The target is a putative anti-sigma regulatory factor, a serine/threonine protein kinase from Desulfocurvibacter africanus, and this sequence may be just one domain of it: MAERHIILSGDLTQLEKLSRFVDSFGREHDLPTPLIFELNLALDELVTNIITHGSRGGDLSWISVSLCRTEEELLAVVEDDGQAFDPCQAEAPDLLCSLEERCIGGLGIHLVRNLTDAMCYERIGDRNRITLVKKAKPSCG

The binder is a nanobody, which starts as: DVQLVESGGGLVQPGGSLRLSCAASESTFSYHAKAWYRQGPGEQRELVAVIYRRGYKEYADSVKGRFTISRDNAKNMVYLLMSNLRPEDTAVYYCNRIDSDPWGQGTQVTVSS

A model of the two together, with the target as the first chain:
Amino acid sequence: MAERHIILSGDLTQLEKLSRFVDSFGREHDLPTPLIFELNLALDELVTNIITHGSRGGDLSWISVSLCRTEEELLAVVEDDGQAFDPCQAEAPDLLCSLEERCIGGLGIHLVRNLTDAMCYERIGDRNRITLVKKAKPSCG
Amino acid sequence: DVQLVESGGGLVQPGGSLRLSCAASESTFSYHAKAWYRQGPGEQRELVAVIYRRGYKEYADSVKGRFTISRDNAKNMVYLLMSNLRPEDTAVYYCNRIDSDPWGQGTQVTVSS
Repeated sequence: MAERHIILSGDLTQLEKLSRFVDSFGREHDLPTPLIFELNLALDELVTNIITHGSRGGDLSWISVSLCRTEEELLAVVEDDGQAFDPCQAEAPDLLCSLEERCIGGLGIHLVRNLTDAMCYERIGDRNRITLVKKAKPSCG
Repeated sequence: DVQLVESGGGLVQPGGSLRLSCAASESTFSYHAKAWYRQGPGEQRELVAVIYRRGYKEYADSVKGRFTISRDNAKNMVYLLMSNLRPEDTAVYYCNRIDSDPWGQGTQVTVSS
């Protein structure tokens, strides 16, 4: 089991740091390039969502991202010190797709759910925690 | 603070093409996913296409294969190339970040014979 974490301030310039962190983690663990791309894409949208909503509340100081690889799973745990906000519940505030495809959770959160096998929210004390799970079978050869 | 200006709409015959443009004035343009929405007469605004920060794109099923979204971060521009237009594509088209205020005035696309 290998774990890495990074602390970001609550501003959008931090997405560059996040991208390098994810890329470095992926190289260290020989993750397939498509998996690294999907992880970056999901985290970009999730963290952008947190910063955007946290700015409206004014209390966001930090965001923590932890990546953990086990033999069967890749876990990403995202925490922040902002106001309680469950992005799973705040999706699609004024959007109903009148076409045959419904857009649930807005595009950012919809994309996160489509790119991961599980997404869970918890409020823990004064922190928000979102856990993303991707099932990644080890490539033994 | 953010200003969005959509342009490129017009009247076109079925099967025709149009290219919509969206100019944004925000300094954080390159960090956000950008989307085109549309609103037909008497209908709610609906999502048409999205382009994410890393270039990944998604489309509504009704426009897949006919529409192409793109962005130019250096010029703060988002585009929608629409091909093989149909009467049901008639709408006011808007660009924005995902689920964000404010909205621009939009650009009217009318597809009729």

Residues are numbered sequentially along each chain, not by an antibody scheme. All structures here, and all effects of sequence changes, come from computation rather than measurement.

The site is mostly helical. In the starting model, the binder's CDR1 loop rests against target L12, T13 and L15. CDR2 reaches a mixed surface, where target F37, L41 and L111 offer hydrophobic contact and E16, S19, N40, D44 and E45 offer polar or acidic groups. Target L107 is met by the binder's framework L47, CDR2 V50 and CDR3 I98. Each variant is built from and compared with the best design so far, called the template.

The first variant, Y31E+A33P, has lower predicted affinity than the starting design. In the template, the ring of CDR1 residue Y31 lies against target L12, T13 and L15, while A33 only grazes target E45. The variant has no reliably modelled binding position, so its new contacts are unknown. Glutamate would put a charge beside two leucines, and proline could distort the loop, but the two effects cannot be separated.

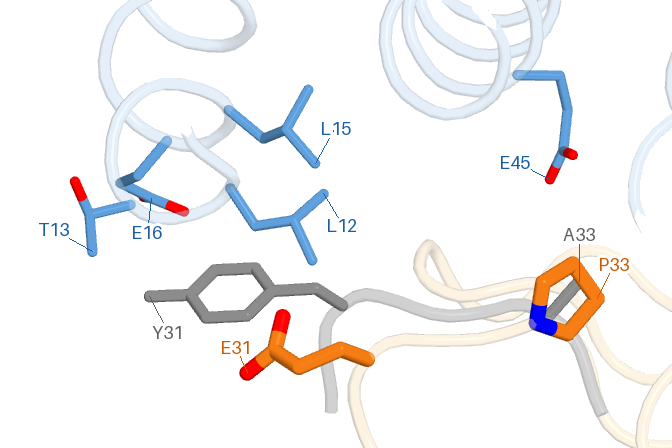
Y31E+A33P near target L12, T13, L15, E16 and E45, with old side chains in gray, new ones in orange and target residues in blue. Dashes in these pictures mark polar contacts in a single prediction; only those that persist from model to model count as bonds in the text.

R54S, in CDR2, lowers predicted affinity. The arginine hydrogen-bonds to target S19 and N40, forms a salt bridge with D44 and leans against F37 and N40. With serine, the placement of the binder becomes uncertain. Such a short side chain probably leaves this stretch of surface uncovered, giving up the polar bonds with nothing in return.

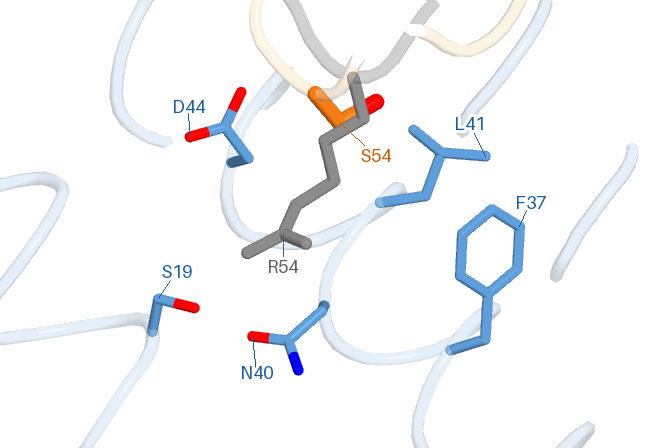
R54S beside target S19, F37, N40, L41 and D44.

With V50I, predicted affinity is essentially unchanged. The valine in CDR2 touches target L107, whereas the isoleucine only brushes target R102. Both side chains are branched and hydrophobic, and the extra carbon appears to be tolerated without adding anything useful. The template keeps valine.

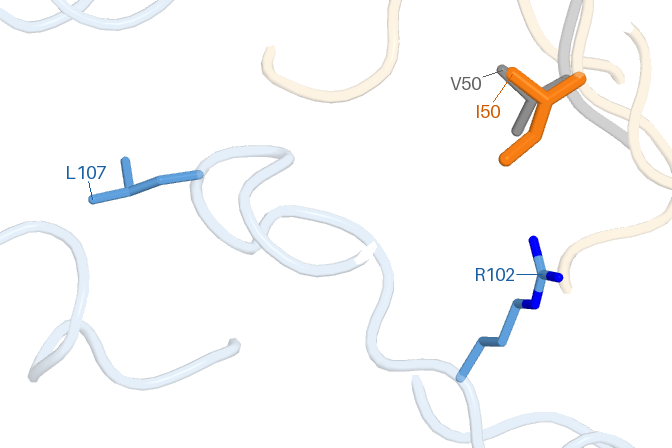
V50I with target R102 and L107.

For T28N+R54S+D99Y, predicted affinity is lower. The replacements affect T28 in CDR1, which touches target L12, the arginine that bridges to target D44, and D99 in CDR3, which has only a marginal contact with target G106. No dependable complex emerges. R54S is unfavorable by itself and could account for the result, so we learn little about the other two.

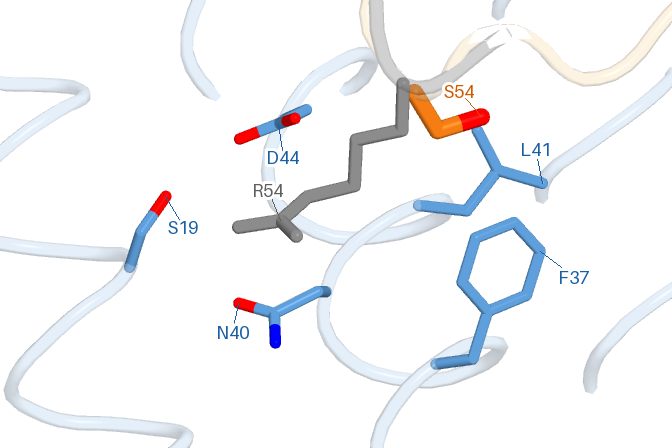
R54S near target S19, F37, N40, L41 and D44, with the variant laid onto the template's pose.

V50D+D99Y also comes out with lower predicted affinity. The binder's V50 contacts target L107, its D99 sits at the edge of target G106, and the variant's own contacts cannot be read with confidence. Burying aspartate against a leucine would be costly, since the charge loses water and gains no partner. Still, D99Y is never tried alone and may share the responsibility.

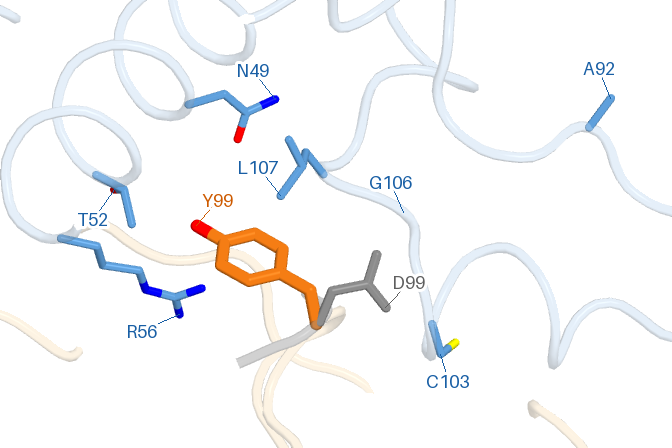
D99Y among target N49, T52, R56, G106 and L107.

Y31V+I98F gives lower predicted affinity. Valine offers less surface than the tyrosine that spans target L12, T13 and L15, and phenylalanine brings a rigid ring to the CDR3 spot where isoleucine meets target L107. The model does not settle on a binding arrangement. Lost coverage at one position and crowding at the other are both plausible, even though both new residues are hydrophobic.

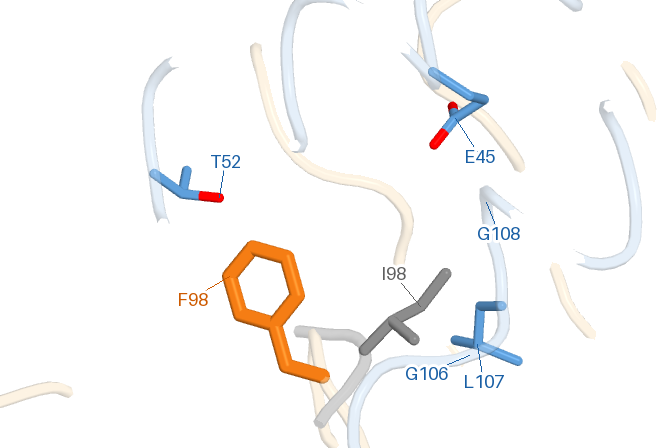
I98F with target E45, T52, G106, L107 and G108.

Predicted affinity is lower for A33N+V50F+Y52N. The template's Y52, in CDR2, lies against target L41, E45 and L111, and asparagine has no ring to cover them. Meanwhile, the binder's V50 grows much bulkier beside target L107, and its A33 turns polar near target E45. With three replacements and no trustworthy structure, none can be singled out.

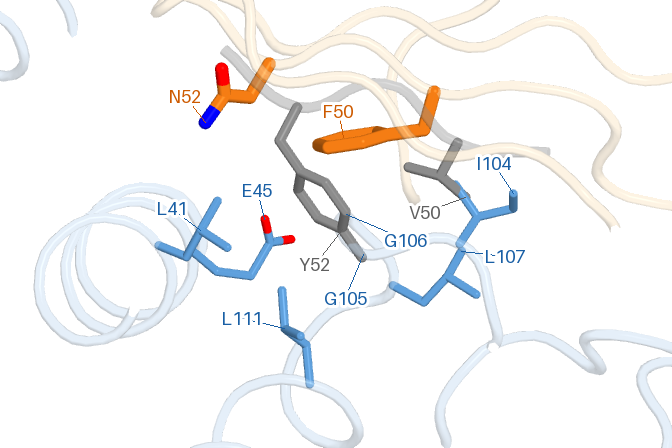
Y52N and V50F near target L41, E45, G106, L107 and L111.

S100G raises predicted affinity, and this variant becomes the template. Neither serine nor glycine at this CDR3 position makes a consistent contact with the target, so contacts do not explain the gain. Glycine can adopt backbone angles that other residues find difficult, which may help the loop take a suitable shape.

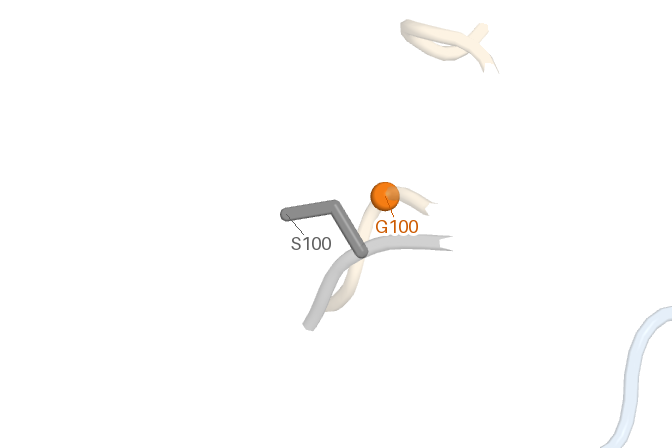
S100G, with no target residue close enough to be drawn.

Against this new template, Y52I has much lower predicted affinity. The tyrosine's contacts with target L41, E45 and L111 give way to an uncertain binding position. Isoleucine is hydrophobic enough for the two leucines, but it is shorter, branched and without a polar tip. Hydrophobic character alone seems insufficient here.

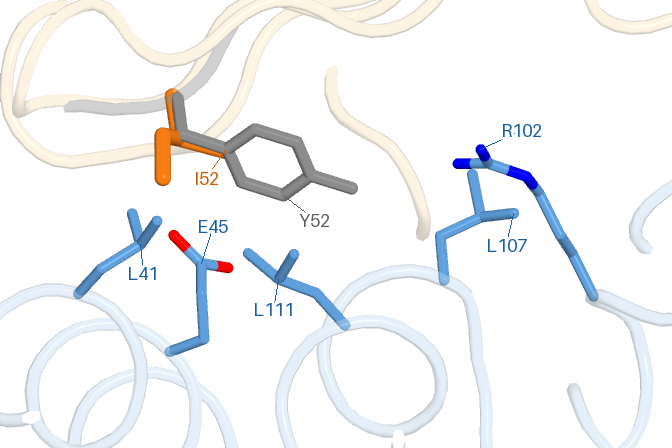
Y52I near target L41, E45, R102, L107 and L111, with the variant laid onto the template's pose.

Y52R+E58W sends predicted affinity far lower. Besides removing the tyrosine, it removes E58, a CDR2 residue that lies against target R102 and forms a salt bridge with it in the template. Arginine might in principle pair with target E45, and tryptophan might stack on R102, but no reliable model supports either idea. Two existing interactions are disturbed at once, and their shares of the loss are unknown.

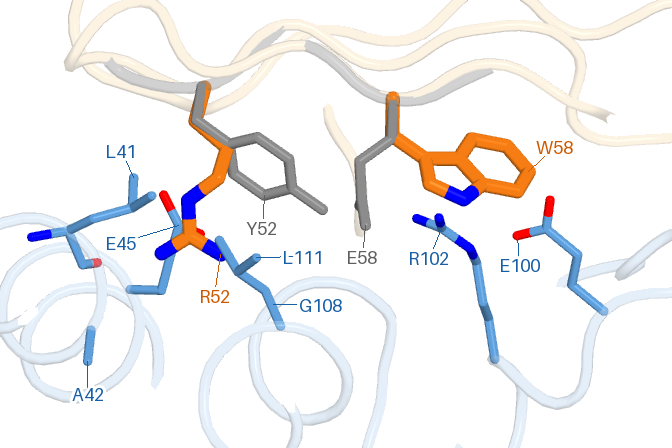
Y52R+E58W near target L41, E45, E100, R102 and L111, with the variant laid onto the template's pose.

With R53T, predicted affinity is much lower. This CDR2 arginine rests against target L15 and D44 and makes a salt bridge with D44. Threonine has neither its reach nor its charge, and the variant cannot be placed with confidence. The likely lesson is that this position needs a long, positive side chain for the acidic helix surface.

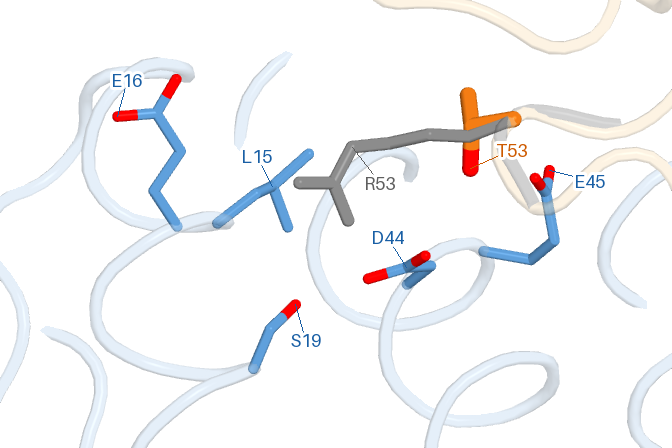
R53T near target L15, E16, S19, D44 and E45, with the variant laid onto the template's pose.

The variant Y56F+E58N+R97Y has far lower predicted affinity. In the template, CDR2 residue Y56 covers target L41 and L111, E58 pairs with target R102, and CDR3 residue R97 just reaches target T52. The variant's contacts are unresolved. Phenylalanine keeps the ring while asparagine gives up the salt bridge, which makes E58N a reasonable suspect, though no variant isolates it.

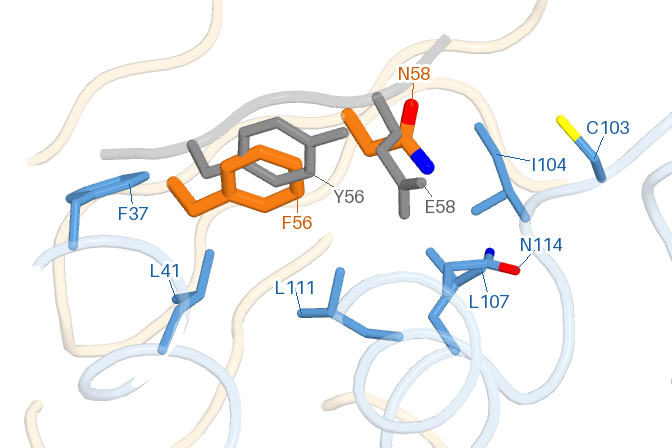
Y56F and E58N with target F37, L41, I104, L107 and L111.

Y56G, on its own, makes predicted affinity much lower. Glycine removes the entire side chain that lies over target L41 and L111, and no convincing complex remains. Exposing that hydrophobic patch is the simplest explanation, although a more flexible CDR2 could contribute.

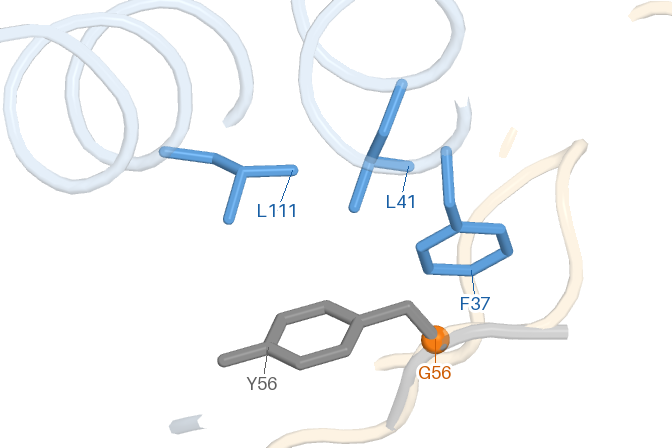
Y56G near target F37, L41 and L111, with the variant laid onto the template's pose.

For Y52F, predicted affinity is far lower. Only a hydroxyl is removed from the ring that meets target L41, E45 and L111, yet the binding position becomes unreliable. The template shows no hydrogen bond from that hydroxyl, so its contacts do not fully explain the drop. Together with Y52I, the result suggests that this spot, between leucines and a glutamate, suits a ring with a polar tip.

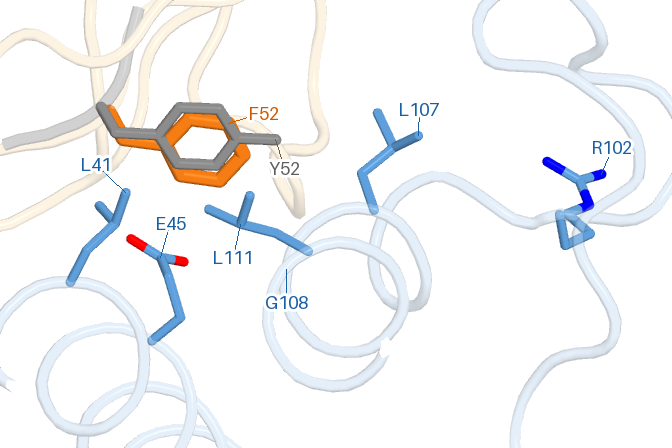
Y52F with target L41, E45, R102, L107, G108 and L111.

R54L gives higher predicted affinity and is carried into the template. The arginine's hydrogen bonds to target S19 and N40 and its salt bridge with D44 are gone, and leucine instead nestles against F37, N40 and D44. Elsewhere, the binder's A60 gains contact with target E100, and its D99 touches target G105 and hydrogen-bonds to that backbone.

Since serine is unfavorable here and leucine favorable, the position seems to need enough side chain to cover the surface more than it needs a charge. The neighboring R53 already supplies a positive partner for target D44, which may make a second arginine dispensable.

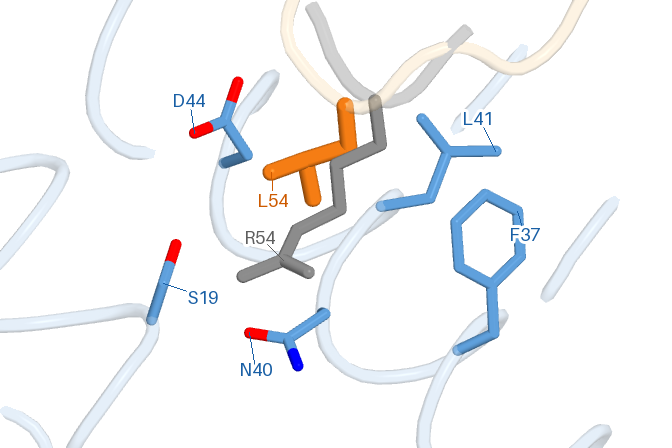
R54L beside target S19, F37, N40, L41 and D44.

Predicted affinity is higher with F29Y+K34R+I98G, and all three enter the template. The two CDR1 positions have no persistent target contact before or after. In CDR3, isoleucine's contact with target L107 is exchanged for glycine's light touch on G106. The binder's Y52 also loses contact with target L41, and D99 loses its interactions with target G105. These losses do not explain an improvement. A change in loop shape might, but no single replacement can take the credit.

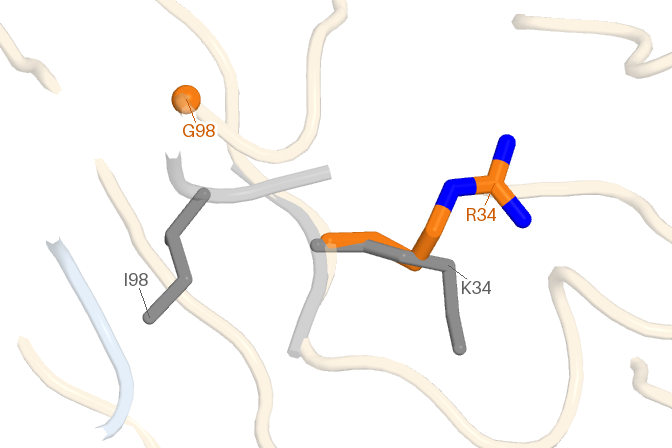
I98G and K34R, with the old binder laid onto the new pose and no target residue close enough to be drawn.

S30I+D101G has higher predicted affinity and becomes the template. Neither position, one in CDR1 and one in CDR3, holds a lasting contact with the target in either form. However, the binder's G98 now makes a backbone-to-backbone hydrogen bond with target L107. Another glycine may let CDR3 settle closer to the target, although the contribution of S30I cannot be separated.

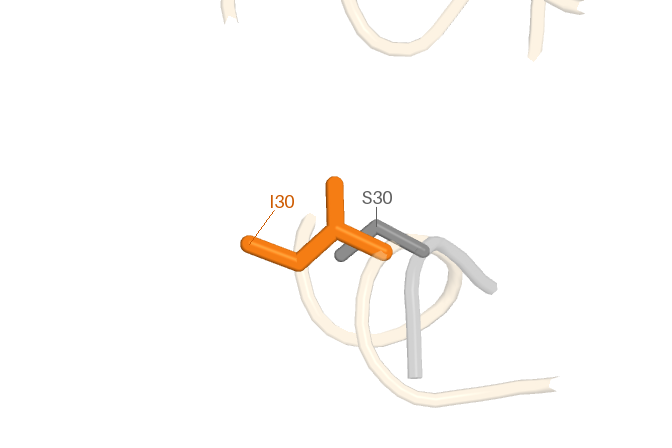
S30I, with no target residue close enough to be drawn.

That variant is the best design overall, with much higher predicted affinity than the start and a confidently modelled interface. It carries F29Y+S30I+K34R+R54L+I98G+S100G+D101G, and its sequence is: DVQLVESGGGLVQPGGSLRLSCAASESTYIYHARAWYRQGPGEQRELVAVIYRLGYKEYADSVKGRFTISRDNAKNMVYLLMSNLRPEDTAVYYCNRGDGGPWGQGTQVTVSS

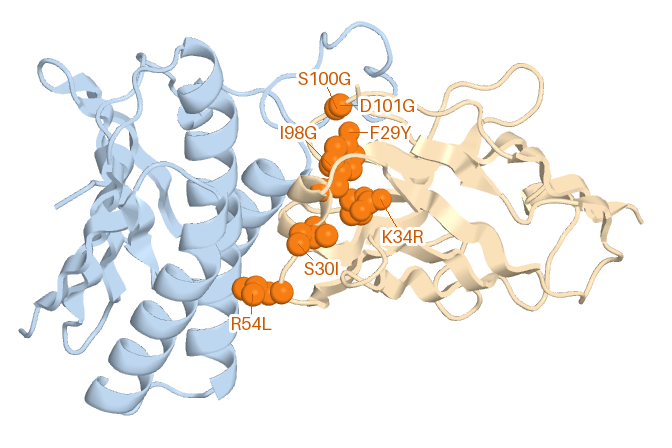
The whole final complex, with the target in pale blue, the binder in pale orange and side chains that differ from the start as orange spheres.

For this target, the predictions favor an interface centered on CDR2. Binder position 52 wants tyrosine against target E45 and L111. Position 53 favors arginine, which bridges to target D44 and hydrogen-bonds to S19. Position 54 does best with leucine against target N40, L41 and D44, and position 56 keeps an aromatic ring over target F37, L41 and L111.

Around that center, the best model has the binder's T28 on target L12, Y31 across target L12, T13 and L15, and H32 against target T48 and T52. The binder's L47 and V50 give target L107 aliphatic partners, and a glycine-rich CDR3 meets its backbone.

The predictions disfavor swapping the binder's Y52, even for phenylalanine, shortening R53, or putting very small residues at 54 or 56. Replacing Y31 or E58, or placing a charge or a ring at 50, also looks risky, though that evidence comes only from combined replacements.